# Designing a minibinder for a Chrysopegis nucleotidyltransferase domain

The starting design is a 64-residue minibinder that lays two helices and their adjoining loops against a nucleotidyltransferase domain-containing protein from Candidatus Chrysopegis kryptomonas.

Target sequence: MVRKWKWELYLNSIEKLAIEKLKNELLKIDGVVKVILFGSKVRGDFPRKSSIKSGESDIDILIIIEDLSSKDAVIKCVSEIELEYDIVLSPVIYTLKEYETNLKLKSPFFERIENEGISLL

Starting design: MRLRDRFPSIEELLEYLRRRAGRRIRELAERGEYDRLYAYEMTVEQMLEVAREILEEEEREAEA

Structure prediction before any mutation:
Amino acid sequence: MVRKWKWELYLNSIEKLAIEKLKNELLKIDGVVKVILFGSKVRGDFPRKSSIKSGESDIDILIIIEDLSSKDAVIKCVSEIELEYDIVLSPVIYTLKEYETNLKLKSPFFERIENEGISLL
Amino acid sequence: MRLRDRFPSIEELLEYLRRRAGRRIRELAERGEYDRLYAYEMTVEQMLEVAREILEEEEREAEA
Repeated sequence: MVRKWKWELYLNSIEKLAIEKLKNELLKIDGVVKVILFGSKVRGDFPRKSSIKSGESDIDILIIIEDLSSKDAVIKCVSEIELEYDIVLSPVIYTLKEYETNLKLKSPFFERIENEGISLL
Repeated sequence: MRLRDRFPSIEELLEYLRRRAGRRIRELAERGEYDRLYAYEMTVEQMLEVAREILEEEEREAEA
């Protein structure tokens, strides 16, 4: 089981507010099974503070849905949060069947999620 | 401040989001993260379409 935990989340105050709102809105959508943060905001290997670019890092988030009937609602929810806050979200959406299949096949991405992911639900 | 407040128009915001997606795709390809790249590509166009729909609907409501 992926768990939110002692891991430091490398989120600023705006990102924390946005993620909390996103979590609450996703819980309203029937068929959302898992919501997992991963990537640099969890591991902390963020870009250098060189302001060469905006310096913004995407918030990587995995969303598992029971089946495709929930996908449009999830994408709308994620897009609304991204547009409402000063953040950029990078969602990856799979059905539960796809997720379970990839775990059985030991897909490298899904193994990383199992090892590093922080569950929001 | 909202992400949309950083841009003077819907088209400029969407162009920014499209450029961000393109950079992300190139980064993933360069790192060899192909499973993740494939999943991201499958959702990127839908995300951009949905963002446009949200912003256009809000603009129509503001003009009513």

The binder's second helix runs along the target helix bearing Ile75 and Leu83 and reaches across to Phe38 and Phe109. Its first helix and opening loop present arginines to the target's Asp58, Asp60 and Asp86. All structures and binding outcomes here are computed, and none comes from an assay. Each variant is compared with the parent sequence, the best design up to that point.

1. Binder Arg36 lies against the target's Phe38 and Phe109 and forms a salt bridge with Asp60, while Met42 has no steady contact. What do R36Q and M42Q do together? The modelled interaction gets stronger, and this variant becomes the parent sequence. The binder shifts, and Gln36 keeps both phenylalanines, adds Val92 and hydrogen-bonds to Asp60; Gln42 stays clear of the target. A neutral amide may suit these largely nonpolar surroundings, though neither substitution is tested alone.

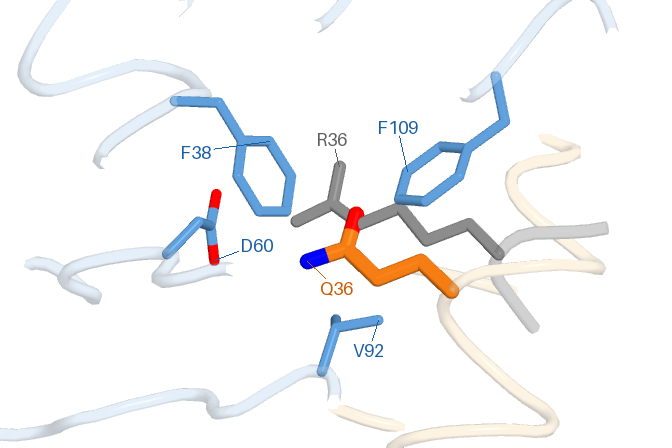
R36Q beside target Phe38, Asp60, Val92 and Phe109, with the old side chain gray, the new one orange and target residues blue. Dashes in these pictures mark polar contacts in a single prediction; only those that persist from model to model count as bonds in the text.

2. Binder Ala51 touches the target's Leu83. How does A51L fare? It ranks about the same and is not kept. Leucine also reaches Ser79, but contacts elsewhere are both gained and lost, perhaps cancelling any benefit.

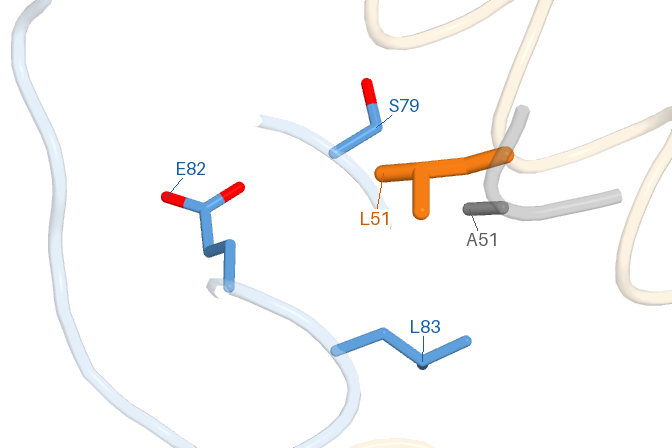
A51L with target Ser79, Glu82 and Leu83.

3. What happens when E33F replaces the binder glutamate that pairs with target Arg112? Predicted binding is essentially unchanged, so the parent sequence stands. Phenylalanine rests against Arg112, and binder Gln36 gains a hydrogen bond to it, which may make up for the salt bridge.

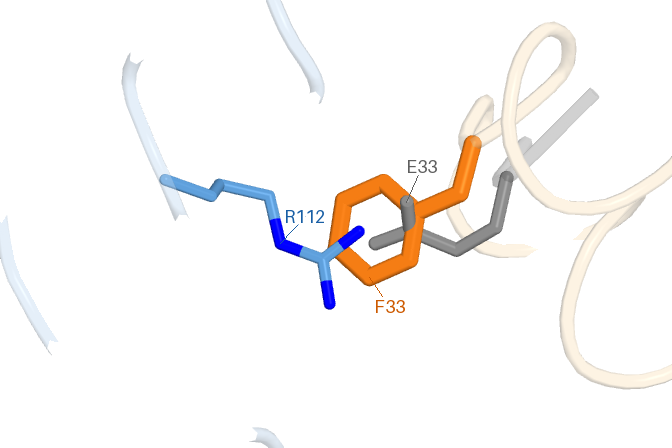
E33F with target Arg112.

4. Arg6, in the binder's opening loop, forms a salt bridge with target Asp86. What follows from R6E? The variant is a poorer predicted binder and is dropped. Glu6 sits near Asp86, so repulsion probably replaces attraction.

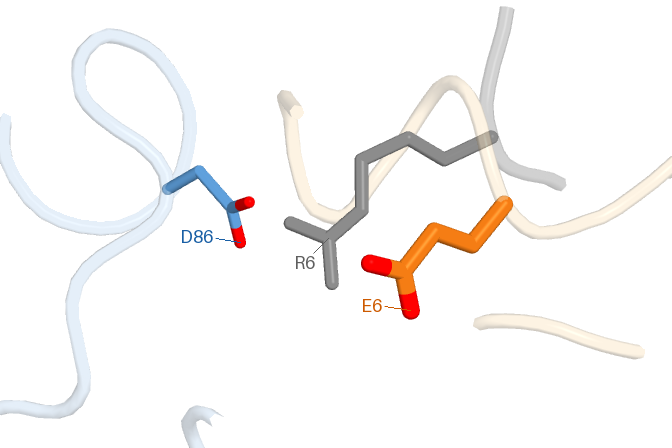
R6E near target Asp86, with the old binder laid onto the new pose.

5. Binder Gln46 hydrogen-bonds to target Asp72 and leans on Ile75. Does Q46R change the prediction? It scores level with the parent sequence, which stays. Arginine keeps Ile75 and forms a salt bridge with Asp72, but the nearby positive charge of target Lys76 may offset that.

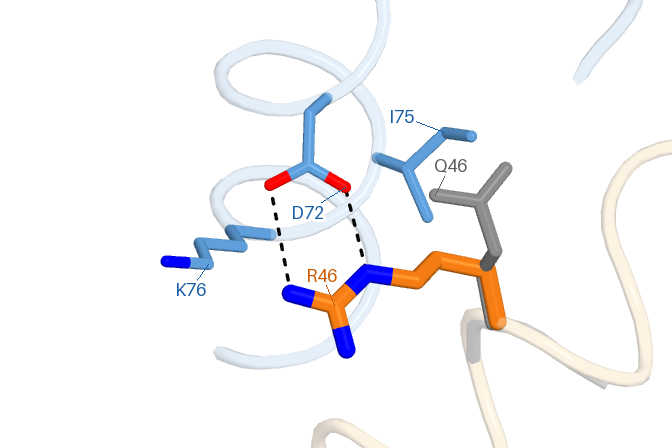
Q46R with target Asp72, Ile75 and Lys76.

6. Binder Met47 nestles against the target's Ser79 and Pro91. What does M47Y do? It ranks worse and is discarded. Tyrosine keeps Ser79 but trades Pro91 for Glu82 and Leu83, suggesting that the rigid ring cannot settle where methionine does.

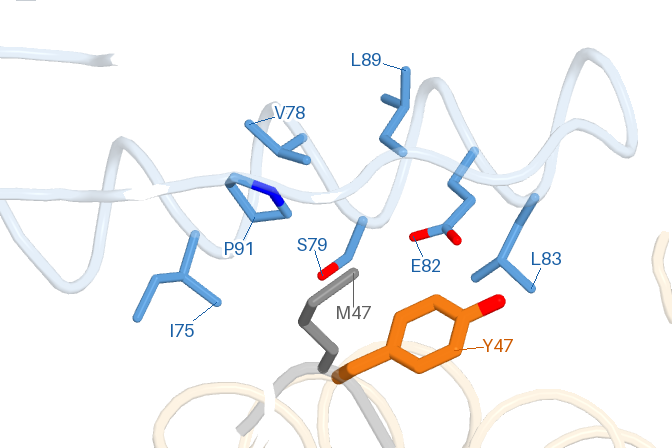
M47Y among target Ile75, Ser79, Glu82, Leu83 and Pro91.

7. Binder Leu3 touches target Leu83, and Gln46 meets Asp72 and Ile75. What is the effect of L3E with Q46D? The variant is predicted to bind far worse, with no reliable placement on the target, and is rejected. Both substitutions bring negative charge toward acidic parts of the target, and either or both could be responsible.

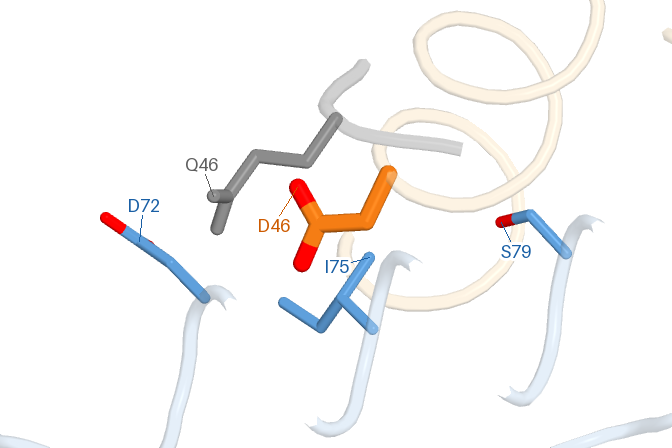
Q46D near target Asp72, Ile75 and Ser79, with the variant laid onto the earlier pose.

8. Binder Gln36 contacts the target's Phe38, Asp60, Val92 and Phe109, while Tyr40 covers Ser90 and Pro91. How do Q36N and Y40D compare? The pair scores far below the parent sequence and is abandoned. The shorter Asn36 only grazes Phe38 and Asp60, and Asp40 gives up the ring's packing while placing a like charge near Asp60. Lost packing and repulsion are both plausible causes, and their shares cannot be separated.

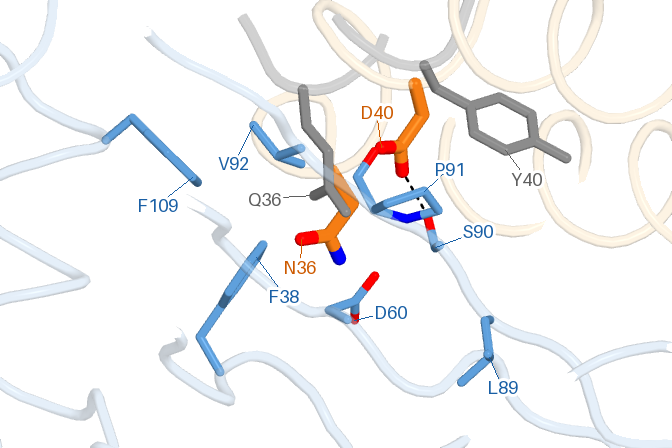
Q36N and Y40D with target Phe38, Asp60, Ser90, Pro91, Val92 and Phe109.

9. Binder Asp35 lies against target Phe109. What comes of D35Q? This is a better predicted binder, and it becomes the parent sequence. Gln35 hydrogen-bonds to the target's Tyr94, Asn102 and Ser107 and touches both Phe109 and Phe110. The longer, neutral side chain probably reaches polar partners without pressing a charge against aromatic rings.

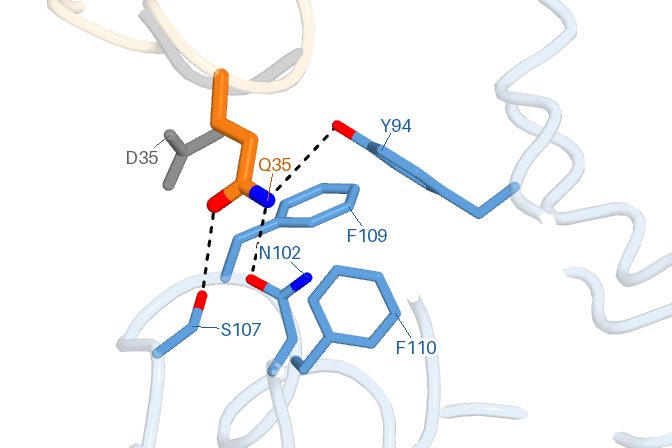
D35Q with target Tyr94, Asn102, Ser107, Phe109 and Phe110.

10. Binder Met47 still rests on target Ser79 and Pro91. How does M47F rank? It ranks far worse, yields no trustworthy complex and is set aside. As with tyrosine, a stiff ring may fit poorly, though the contacts do not explain why phenylalanine costs more.

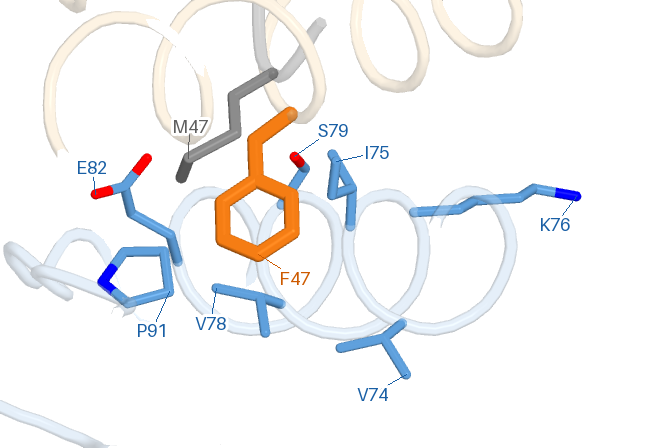
M47F near target Ile75, Val78, Ser79 and Pro91, with the variant laid onto the earlier pose.

11. What about M47L, at the same spot against target Ser79 and Pro91? The modelled interaction gets much weaker, the binder's position becomes uncertain, and methionine stays. Hydrophobicity alone seems insufficient: a branch and two different rings all fall short, pointing to a need for a slender, flexible chain.

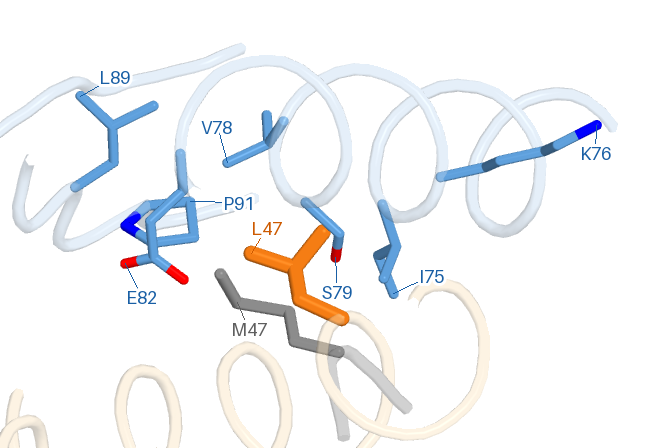
M47L near target Ile75, Val78, Ser79 and Pro91, with the variant laid onto the earlier pose.

12. Binder Arg6 pairs with target Asp86, and Arg20 bridges Glu82 and Asp86 while touching Val88. What do R6F and R20K bring? The variant is a far poorer predicted binder, lacks a dependable pose and is not retained. Phenylalanine removes a charge, and lysine cannot span acids as arginine's broad tip can. Either change might loosen the hold on this acidic patch.

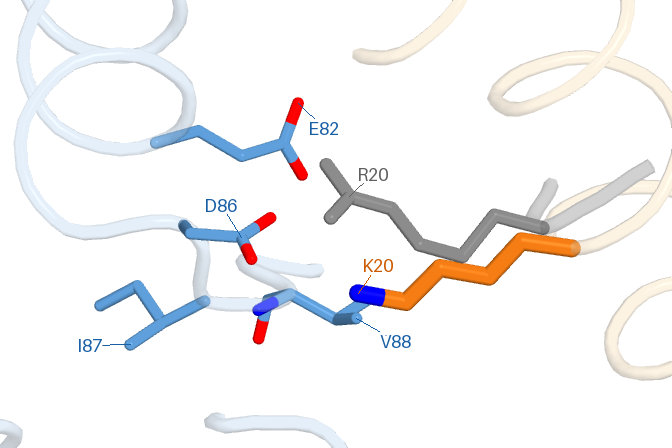
R20K near target Glu82, Asp86, Ile87 and Val88, with the variant laid onto the earlier pose.

13. Binder Arg24 forms salt bridges with target Asp58 and Asp60 and a hydrogen bond with Ser90. Where does R24H land? It ranks alongside the parent sequence, which is retained. Histidine loses the salt bridges but keeps the hydrogen bond and sits against Asp58, Val88 and Ser90, so packing may stand in for charge here.

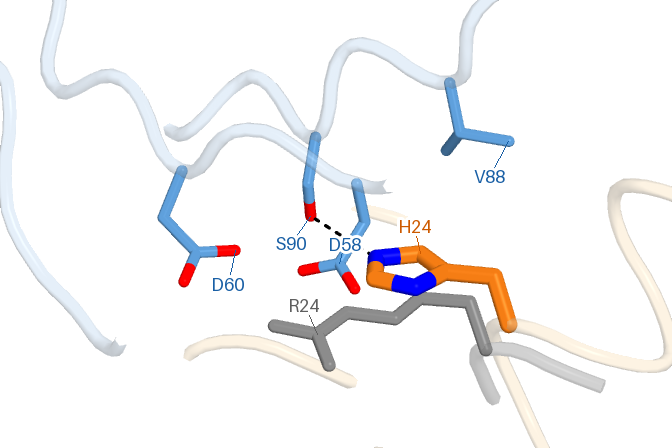
R24H with target Asp58, Asp60, Val88 and Ser90.

14. Binder Leu3 makes a nonpolar contact with target Leu83. What does L3K do to the prediction? The variant scores below the parent sequence and is dropped. Lysine leaves Leu83 and lies against Asp86 without forming a salt bridge. Since the variant carrying Glu3 also ranks worse, this position may prefer a hydrophobic side chain to either charge.

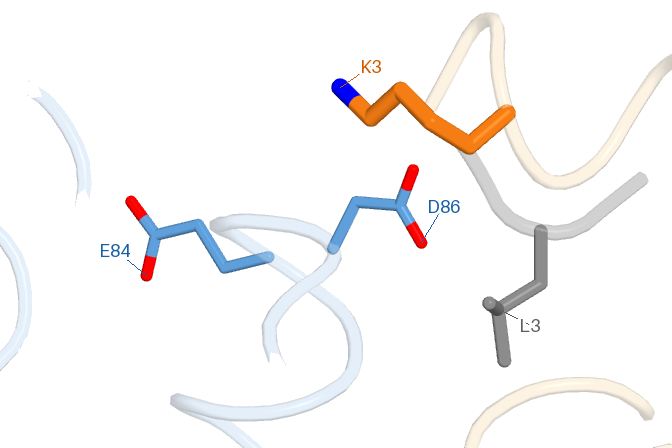
L3K near target Glu84 and Asp86, with the old binder laid onto the new pose.

15. Binder Gln36 touches target Phe38 and Phe109 and hydrogen-bonds to Asp60, while Val50 meets Lys76 and Ser79. How do Q36Y and V50Y fare together? They are predicted to bind worse and are not kept. Tyr36 adds Val92 and hydrogen bonding to Ser90, and Tyr50 trades Ser79 for Ile75. Elsewhere, binder Gln35 loses its hydrogen bond to Tyr94, and Gln46 its bond to Asp72. The added bulk may disturb the helix's seating, though neither ring can be singled out.

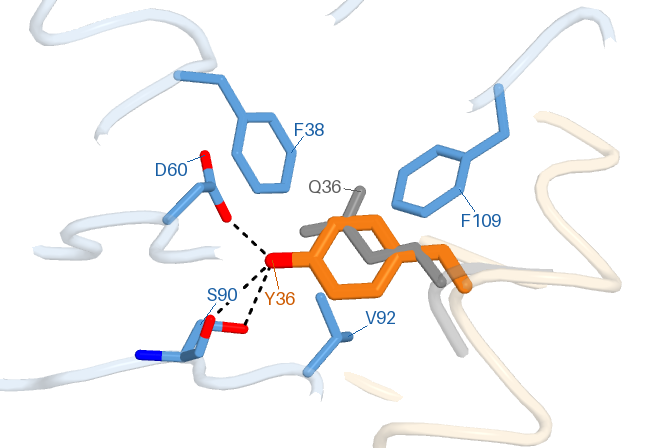
Q36Y with target Phe38, Asp60, Ser90, Val92 and Phe109.

16. Binder Thr43 touches the target's Ile75 and Pro91. What results from T43Y? The modelled interaction gets stronger, making this the new parent sequence. Tyrosine keeps both contacts, adds Val78 and hydrogen-bonds to Glu82. Its ring probably fills nonpolar space that threonine leaves open, outweighing some packing lost elsewhere.

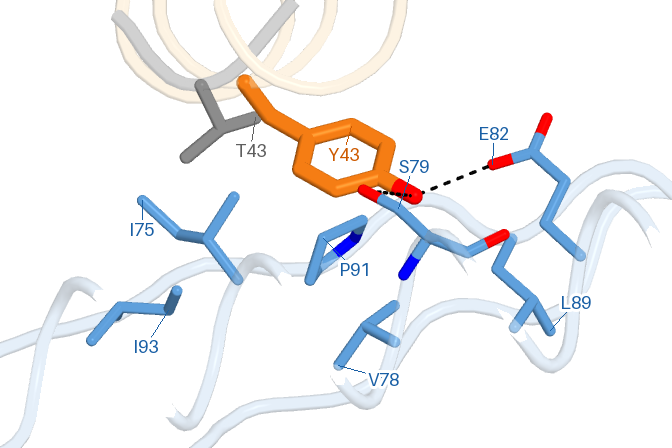
T43Y with target Ile75, Val78, Glu82 and Pro91.

17. Binder Tyr43 now covers target Ile75, Val78 and Pro91 and bonds to Glu82. What happens with Y43R? It ranks far worse, with no convincing docked position, so tyrosine stays. Arginine could in principle pair with Glu82, but burying its charge on this hydrophobic patch is likely costly.

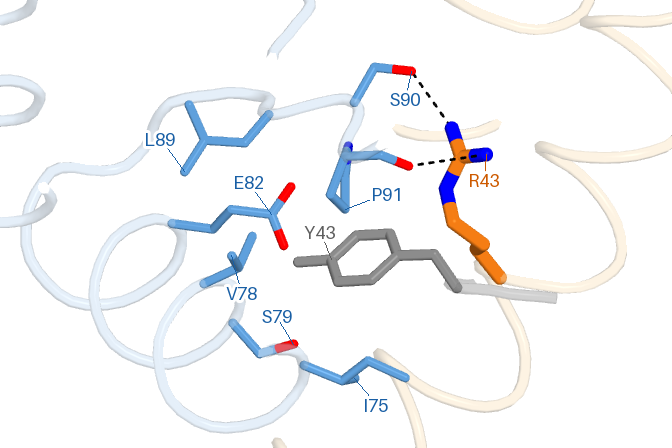
Y43R near target Ile75, Val78, Glu82 and Pro91, with the variant laid onto the earlier pose.

18. Binder Glu27 sits near the like-charged target Asp58. Does E27Y make a difference? Predicted binding hardly moves, and the substitution is not adopted. Tyrosine finds no lasting contact, and the repulsion it removes was presumably minor.

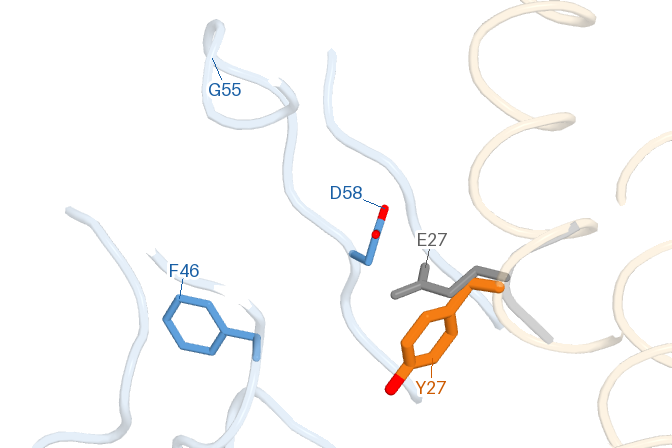
E27Y near target Phe46, Gly55 and Asp58.

The best design overall is variant 16, carrying D35Q, R36Q, M42Q and T43Y. It is predicted to bind far better than the starting design, and its interface is modelled with confidence.

Final design: MRLRDRFPSIEELLEYLRRRAGRRIRELAERGEYQQLYAYEQYVEQMLEVAREILEEEEREAEA

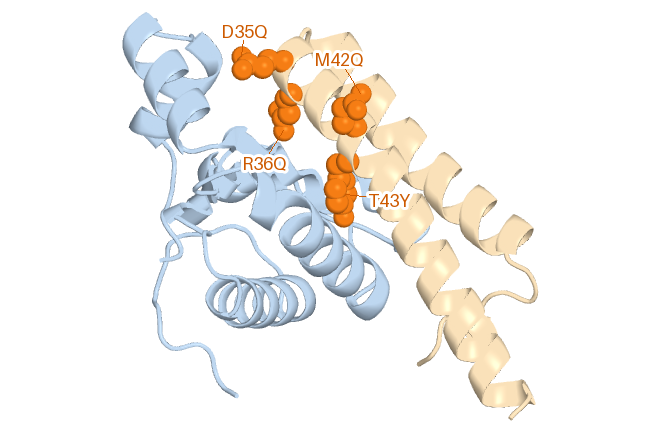
The final complex, with the target pale blue, the binder pale orange and side chains that differ from the start as orange spheres.

The predictions favor a binder that covers the target's Ile75, Val78 and Pro91 with tyrosine at position 43, its hydroxyl reaching Glu82, and keeps flexible methionine at 47. They favor neutral glutamine at 35, beside the target's Tyr94 and Phe109. Glutamine at 36 and tyrosine at 40 also appear suitable, although both are judged only through paired substitutions. The acidic patch at target Glu82 and Asp86 calls for arginine at binder position 6 and probably at 20, with leucine preferred at 3. Binder positions 24, 27, 33, 46 and 51 each tolerate an alternative without predicted gain.

The predictions disfavor new acids facing the target's aspartates, arginine on the hydrophobic patch under position 43, rings or branches at 47, and tyrosines at 36 and 50 together.